Engineer: The target is a bacterial START-like domain-containing protein, possibly a single domain of it: MEEKIKYEMEFPIQASPSLLYQYISTPSGLSEWYADNVNSRGEFFTFIWEGSEEKAKLVSKKSDERIKFKWTDDEDTPYFFELRIQVDDITKDVSLMITDFAEDDEVDEGKMLWENMVSDLKQILGSA

The starting design is a 93-residue minibinder: SIEVVAKRILAAIEEEERKLGPGAPNEEERRIVYGKLHKALDAIEGSGGRASARQIRELISLASTARQLAQDPHVQVFFYFLKRALRKILRAQ

Predicted structure:
């Protein structure tokens, strides 16, 4: 069994929580930035990159707040990935919070991939 | 199976090359690593489609390099997950 470590990331986002939630929680929204295509059926989401499918179970969600997935390959492990919307109580700044797991030698690579994908999301939301 | 993996690798490489066109960053380096990927996949096919642990480790190394050189973020993600799938196959042996 591989051993993965938890890492977290924060990305400032200029969008309302409800708009951001549409992009992180729906197949059509995720298809705009996270994957080439995303489909869902029942409790499963299928993410497609370059024709290759990666299937995840929807573990939990809370509208305008968070969505958590577990790759089917991580079944029976504690590993997951979560996209969560954080609103600063004082400034009302919105952030996208990522929690993910990777093997020790893959953490920097995972972070770079999230940065690249979220950069695309920021462009969409900022009308760039 | 390795045949399915090989087809997906070749398709991803061809699509990226088509999108980028000539003169894109890392063109020569990508050509070299993609050539090595082709050669490694041919060797596995020539031995009946069953990859040895050494061949899988070589593919993992090549996938990591291909990811670093890829310009399309989704090609980068493809190689990232390919590497993880190959590691899983290696551990099952």
């Amino acid at each position: 069994m591989e051993e993965k470590i938890k890492y977290e990331m924060e990305f400032p986002i200029q969008a309302s929580p409800s708009l951001l939630y549409q992009y992180i929680s729906t197949p059509s929204g995720l298809s705009e930035w996270y994957a080439d295509n995303v489909n869902s059926r029942g409790e499963f989401f299928t993410f497609i990159w370059e024709g290759s499918e990666e299937k995840a179970k929807l573990v939990s969600k809370k509208s305008d707040e968070r969505i958590k997935f577990k790759w089917t390959d991580d079944e029976d492990t504690p590993y997951f990935f979560e996209l969560r919307i954080q609103v600063d109580d004082i400034t009302k700044d919105v952030s996208l919070m990522i929690t993910d797991f990777a093997e020790d030698d893959e953490v920097d690579e995972g972070k770079m991939l999230w940065e690249n994908m979220v950069s695309d999301l920021k462009q969409i939301l900022g009308s760039a | 199976s390795i045949e399915v993996v090989a087809k997906r690798i070749l398709a991803a490489i061809e699509e990226e090359e088509r999108k980028l066109g000539p003169g894109a960053p890392n063109e020569e380096e990508r050509r070299i690593v993609y050539g090595k990927l082709h050669k490694a996949l041919d060797a596995i096919e020539g031995s009946g489609g069953r990859a040895s642990a050494r061949q899988i480790r070589e593919l993992i190394s090549l996938a990591s390099t291909a990811r670093q050189l890829a310009q399309d973020p989704h090609v980068q993600v493809f190689f990232y997950f390919l590497k993880r799938a190959l590691r899983k196959i290696l551990r099952a042996q």

How does it sit on the target?

Analyst: Every structure and effect here is predicted, and none rests on a measurement. The binder docks mainly through helix 4. Its H74, V77 and F81 gather around target W49, while V75 and F78 rest against target E50. Further along, binder K83, R87, K88 and R91 form salt bridges with acidic target residues. Helix 1 contributes R8 beside target G51 and S52, and R67 on helix 3 pairs with target E109.

Engineer: How would you characterise the impact of H74I and V75H on the bound state?

Analyst: It is predicted to be strongly destabilised. Binder H74 lies against target A35, D36 and W49 and hydrogen-bonds to D36, which an isoleucine side chain cannot do. The new design has no reliable docked arrangement, so its contacts cannot tell us which substitution is responsible. The starting design remains the running best.

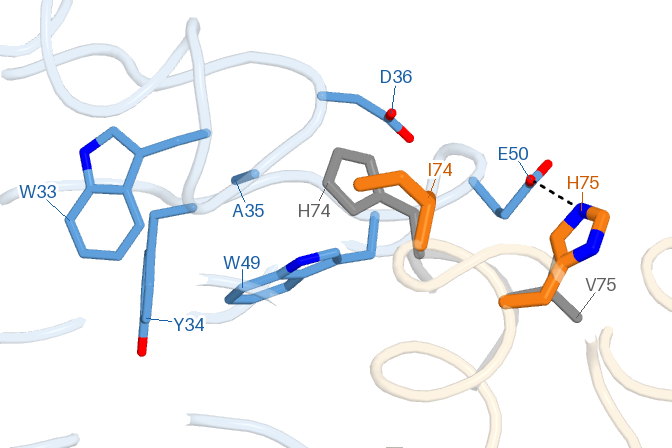
Binder H74I and V75H near target D36, W49 and E50, with old side chains in gray, new ones in orange and target residues in blue. Dashes in these pictures mark polar contacts in a single prediction; some don't hold up in repeat predictions, and the text doesn't count them.

Engineer: What happens to binding if we go with K88R?

Analyst: Predicted binding is roughly unchanged. Arginine keeps this helix 4 position's salt bridge with target D73 and adds some packing against it. Either positive side chain seems to serve, and K88 stays.

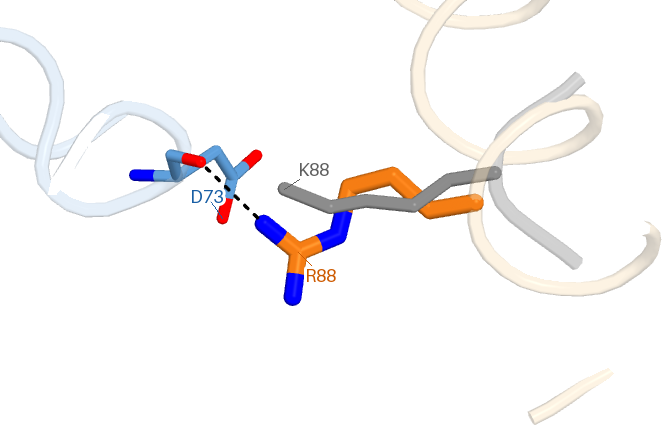
Binder K88R beside target D73.

Engineer: Predict the effect of S64D on complex formation.

Analyst: Complex formation is predicted to be favoured. Binder S64, on helix 3, has no lasting target contact, and aspartate puts a negative charge near target E109, which would normally repel it. Elsewhere, binder H74 gains a hydrogen bond to the backbone of target W33. The local contacts don't explain the gain, which may be indirect. This design becomes the running best.

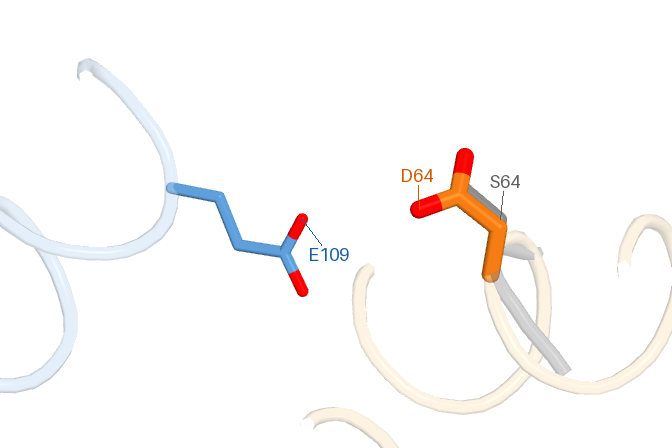
Binder S64D beside target E109.

Engineer: How do D72N and F78W affect the bound state?

Analyst: It is greatly destabilised in the prediction. Asparagine removes a like charge from the binder loop near target E50. On helix 4, F78 lies against target E50 and S52, whereas tryptophan contacts target W49 and E50 and hydrogen-bonds to S52. Those contacts look reasonable and don't account for the loss. The larger ring may fit poorly, but its effect isn't isolated. Neither substitution is kept.

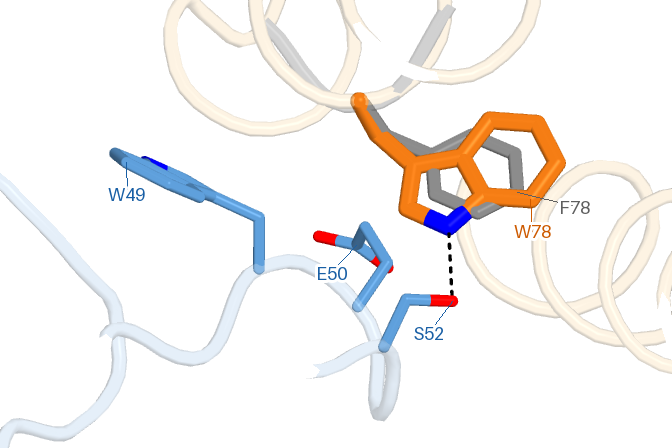
Binder F78W with target W49, E50 and S52.

Engineer: What happens to binding with R8Y and Y80H?

Analyst: It is expected to stay about the same. Binder Y8 sits against target G51 and S52, without arginine's hydrogen bond to the G51 backbone. Binder H80, on helix 4, keeps tyrosine's contacts with target E109 and L113 and adds a hydrogen bond to E109. The effects may cancel or both be small, and the running best stands.

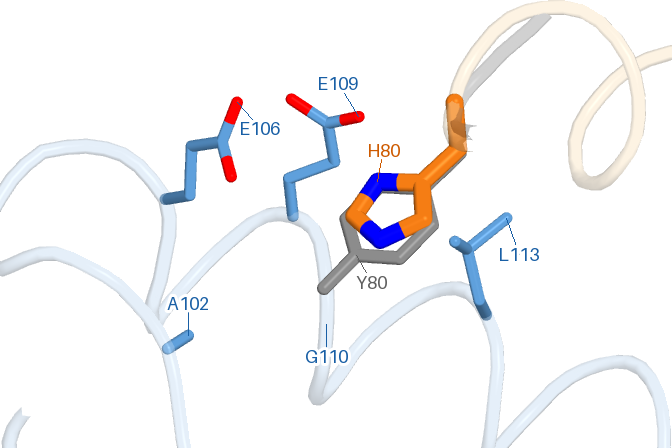
Binder Y80H with target E106, E109 and L113.

Engineer: What do you predict for complex formation with V75N and R84D?

Analyst: It is predicted to be heavily disfavoured. In the running best, binder V75 touches target E50, and R84, also on helix 4, sits near the like charge of target K4. Reversing that charge might seem helpful, but the modelled placement becomes too uncertain to read any new contacts. Both substitutions are dropped.

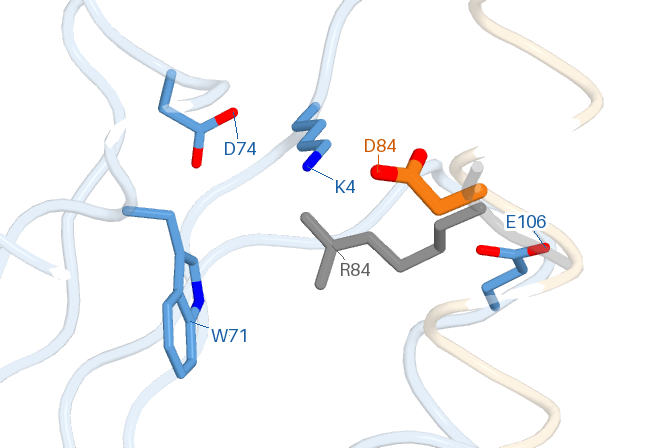
Binder R84D with target K4, W71, D74 and E106.

Engineer: How does the bound state respond to F81R and R87K?

Analyst: The modelled bound state is destabilised. Binder F81 nestles against target W49, E54 and W71. Arginine keeps those neighbours and adds a salt bridge to E54, while binder K87 retains the salt bridges of R87. A plausible reading is that a site lined by tryptophans prefers a neutral aromatic ring to a charge. The pair is not kept.

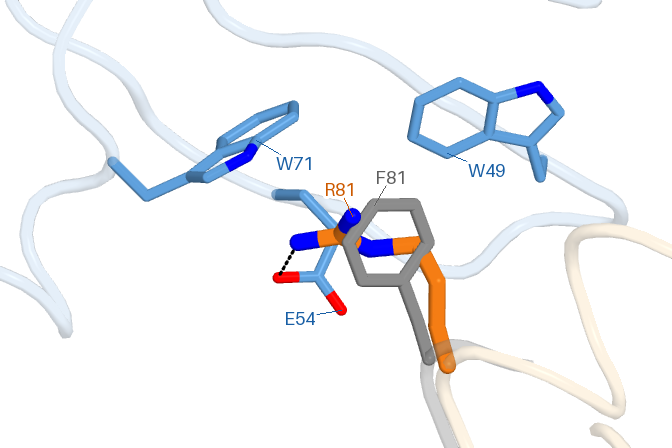
Binder F81R among target W49, E54 and W71.

Engineer: What happens to binding with R87K alone?

Analyst: Very little, according to the prediction. Lysine loses arginine's packing against target E106 but still pairs with target E103, D105 and E106, so charge appears to be what matters. That points to F81R as the cause of the previous loss. The running best keeps R87.

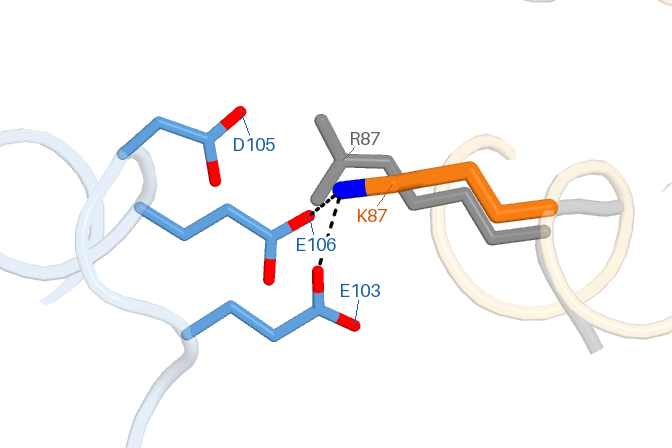
Binder R87K with target E103, D105 and E106.

Engineer: Predict how D64H and H74I affect complex formation.

Analyst: It is predicted to be strongly disfavoured. Binder H64 only grazes target E109. Binder I74 still lies against target A35, D36 and W49 and reaches E50, but histidine's hydrogen bonds to target D36 and the W33 backbone are gone. Filling that space may not be enough, though giving up binder D64 could also contribute. Neither is carried forward.

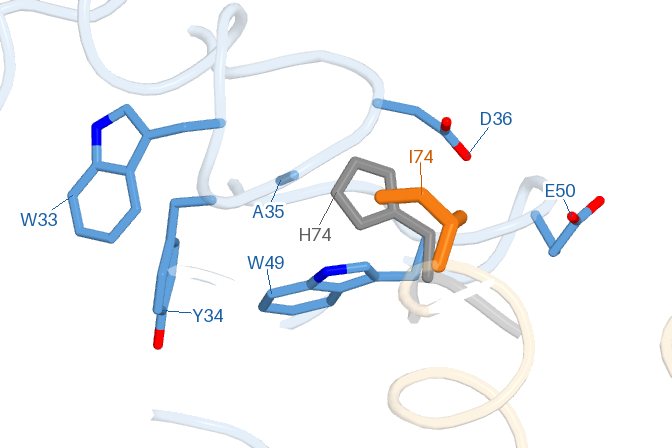
Binder H74I with target W33, A35, D36 and W49.

Engineer: What is the impact of R84Q and R87K on the bound state?

Analyst: It is predicted to be stabilised. Glutamine removes the positive charge near target K4 and hydrogen-bonds to target E106, while binder K87 pairs with target E103 and E106. Since R87K alone changes little, R84Q probably supplies the gain. A neutral amide may suit a spot between opposite charges, where either arginine or aspartate would meet some repulsion. Both substitutions enter the running best.

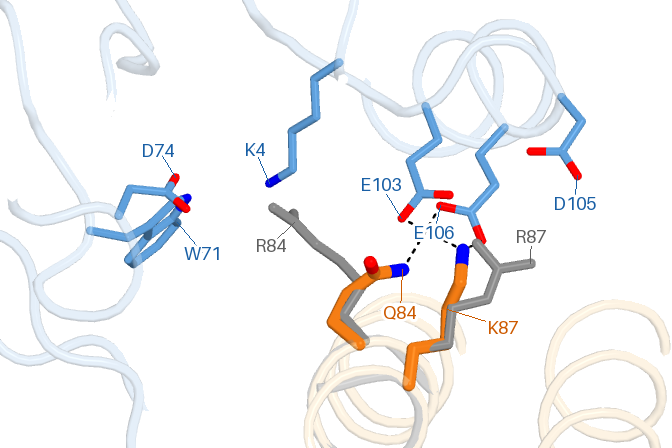
Binder R84Q and R87K with target K4, E103, D105 and E106.

Engineer: What happens to binding if we go with R8K and L82Q?

Analyst: Predicted binding improves greatly. In the running best, binder R8 only brushes target S52, and L82, on helix 4, makes no consistent target contact. Now K8 and Q82 both hydrogen-bond to that serine. Binder V77 also regains contact with target L113, and binder F78 reaches target W49. Holding the serine from two helices may seat the binder better, although the credit can't be divided. Both are carried forward.

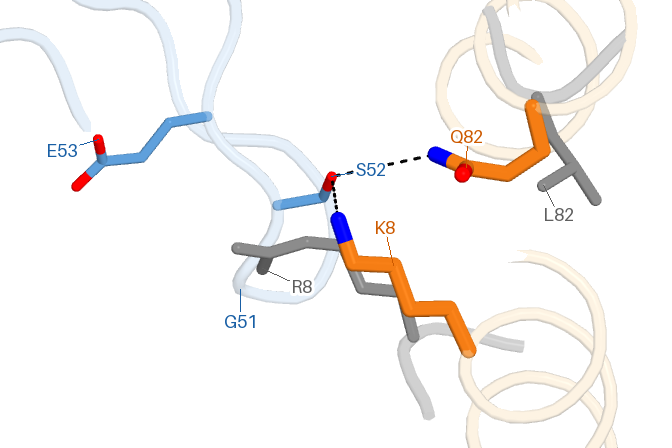
Binder R8K and L82Q with target G51, S52 and E53.

Engineer: How would you characterise the bound state with H74V?

Analyst: It is predicted to be destabilised. Valine touches only target W49, giving up contact with target Y34, A35 and D36 and the hydrogen bonds to D36 and the W33 backbone. This substitution isolates the position and, together with the isoleucine designs, suggests that histidine's polar ring matters. H74 stays.

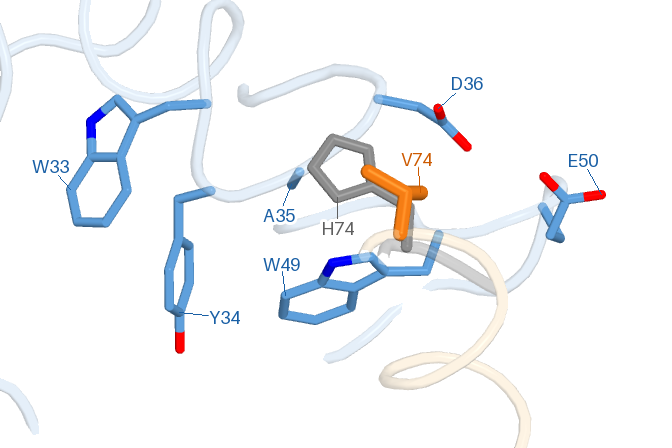
Binder H74V with target W33, Y34, A35, D36 and W49.

Engineer: What do V75H and F78Y do to binding?

Analyst: Binding is expected to be much weaker. Binder H75 still meets target E50, and binder Y78 keeps phenylalanine's contacts with target W49, E50 and S52. However, binder K8 loses its hydrogen bond to target S52, and binder V77 comes away from target L113. The bulkier, more polar pair may disturb the surrounding fit. The running best is unchanged.

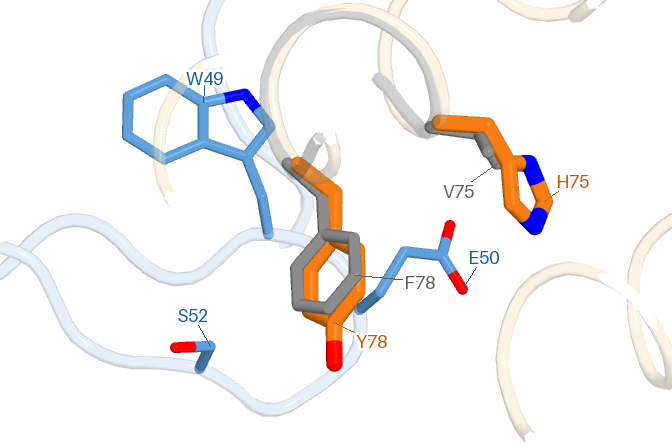
Binder V75H and F78Y with target W49, E50 and S52.

Engineer: Predict the effect of Q82V and K87Q on complex formation.

Analyst: It is predicted to be sharply disfavoured. Valine cannot make glutamine's hydrogen bond to target S52, and the bond from binder K8 disappears too. Binder Q87 offers a hydrogen bond to target E106 in place of salt bridges with E103 and E106. Either loss could matter, and neither substitution is kept.

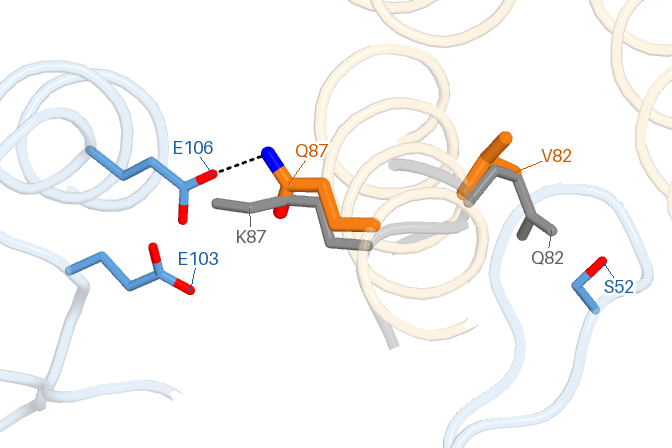
Binder Q82V and K87Q with target S52, E103 and E106.

Engineer: How does the bound state fare with V75R and K87E?

Analyst: The computed bound state is much less stable. Binder R75 adds a salt bridge to valine's contact with target E50, but binder E87 faces target E103 and E106 with a like charge. Turning attraction into repulsion is a likely cost, though arginine may carry its own. Both are set aside.

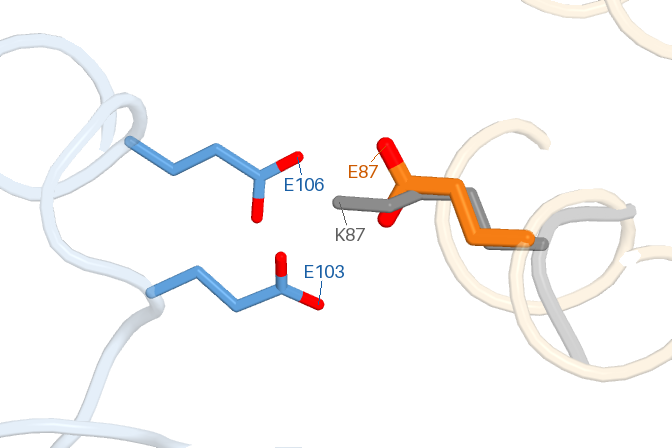
Binder K87E with target E103 and E106.

Engineer: What happens to binding with V75K and F78Y?

Analyst: Predicted binding gets weaker. Binder K75 gains a salt bridge with target E50, and tyrosine keeps phenylalanine's neighbours. As in the other F78Y design, binder K8 lets go of target S52 and binder V77 of target L113. That recurrence casts suspicion on the added hydroxyl, but both designs also replace V75. The running best stands.

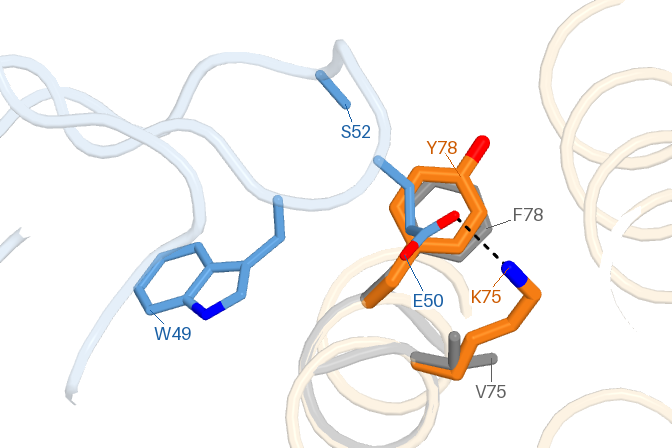
Binder V75K and F78Y with target W49, E50 and S52.

Engineer: What do you predict for complex formation with P73E and F78I?

Analyst: It is predicted to be disfavoured. At the start of helix 4, glutamate keeps proline's contact with target N116 but brings a negative charge near target D120. Binder I78 touches the same residues as phenylalanine. Meanwhile, binder K8 swaps target S52 for E54 and the E53 backbone, and binder H74 loses target W33 and Y34. Repulsion or altered shape could be responsible, and neither substitution is kept.

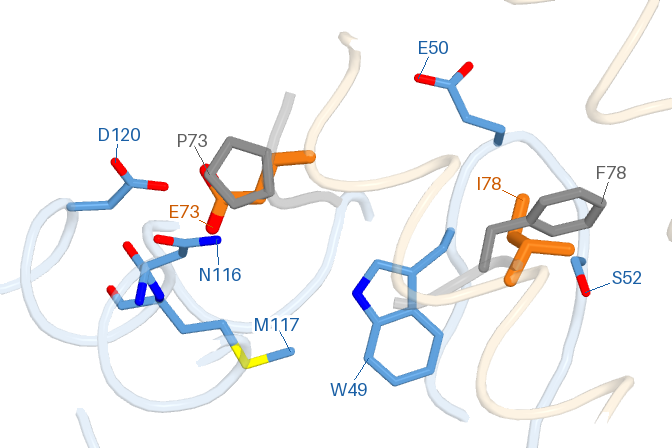
Binder P73E and F78I with target W49, E50, S52, N116 and D120.

Engineer: Which design is best overall?

Analyst: The one carrying R8K, S64D, L82Q, R84Q and R87K. It is predicted to bind far better than the start, with a confidently modelled interface. Its sequence is: SIEVVAKKILAAIEEEERKLGPGAPNEEERRIVYGKLHKALDAIEGSGGRASARQIRELISLADTARQLAQDPHVQVFFYFQKQALKKILRAQ

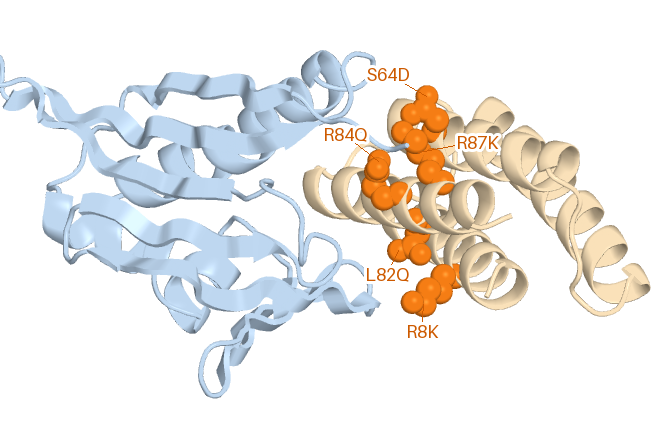
The whole final complex, with the target in pale blue, the binder in pale orange and side chains that differ from the start as orange spheres.

Engineer: So what does this target want from a binder?

Analyst: The predictions favour a helix with a nonpolar centre and polar anchors around it. Binder V77, F78 and F81 cover target W49, while binder H74 hydrogen-bonds to target D36 and the W33 backbone. They also favour hydrogen-bonding side chains at binder positions 8 and 82 for target S52, a neutral amide at 84, and positive charges at 87 and 88, where lysine and arginine do about equally well. Aspartate at binder position 64 helps for reasons that remain unclear.

They argue against an aliphatic residue at binder position 74 and arginine at 81. Designs that replace P73, V75 or F78, or remove the positive charge at 87, also fare worse, though that evidence comes only from paired substitutions. An extra salt bridge near the nonpolar centre is no guarantee of better predicted binding.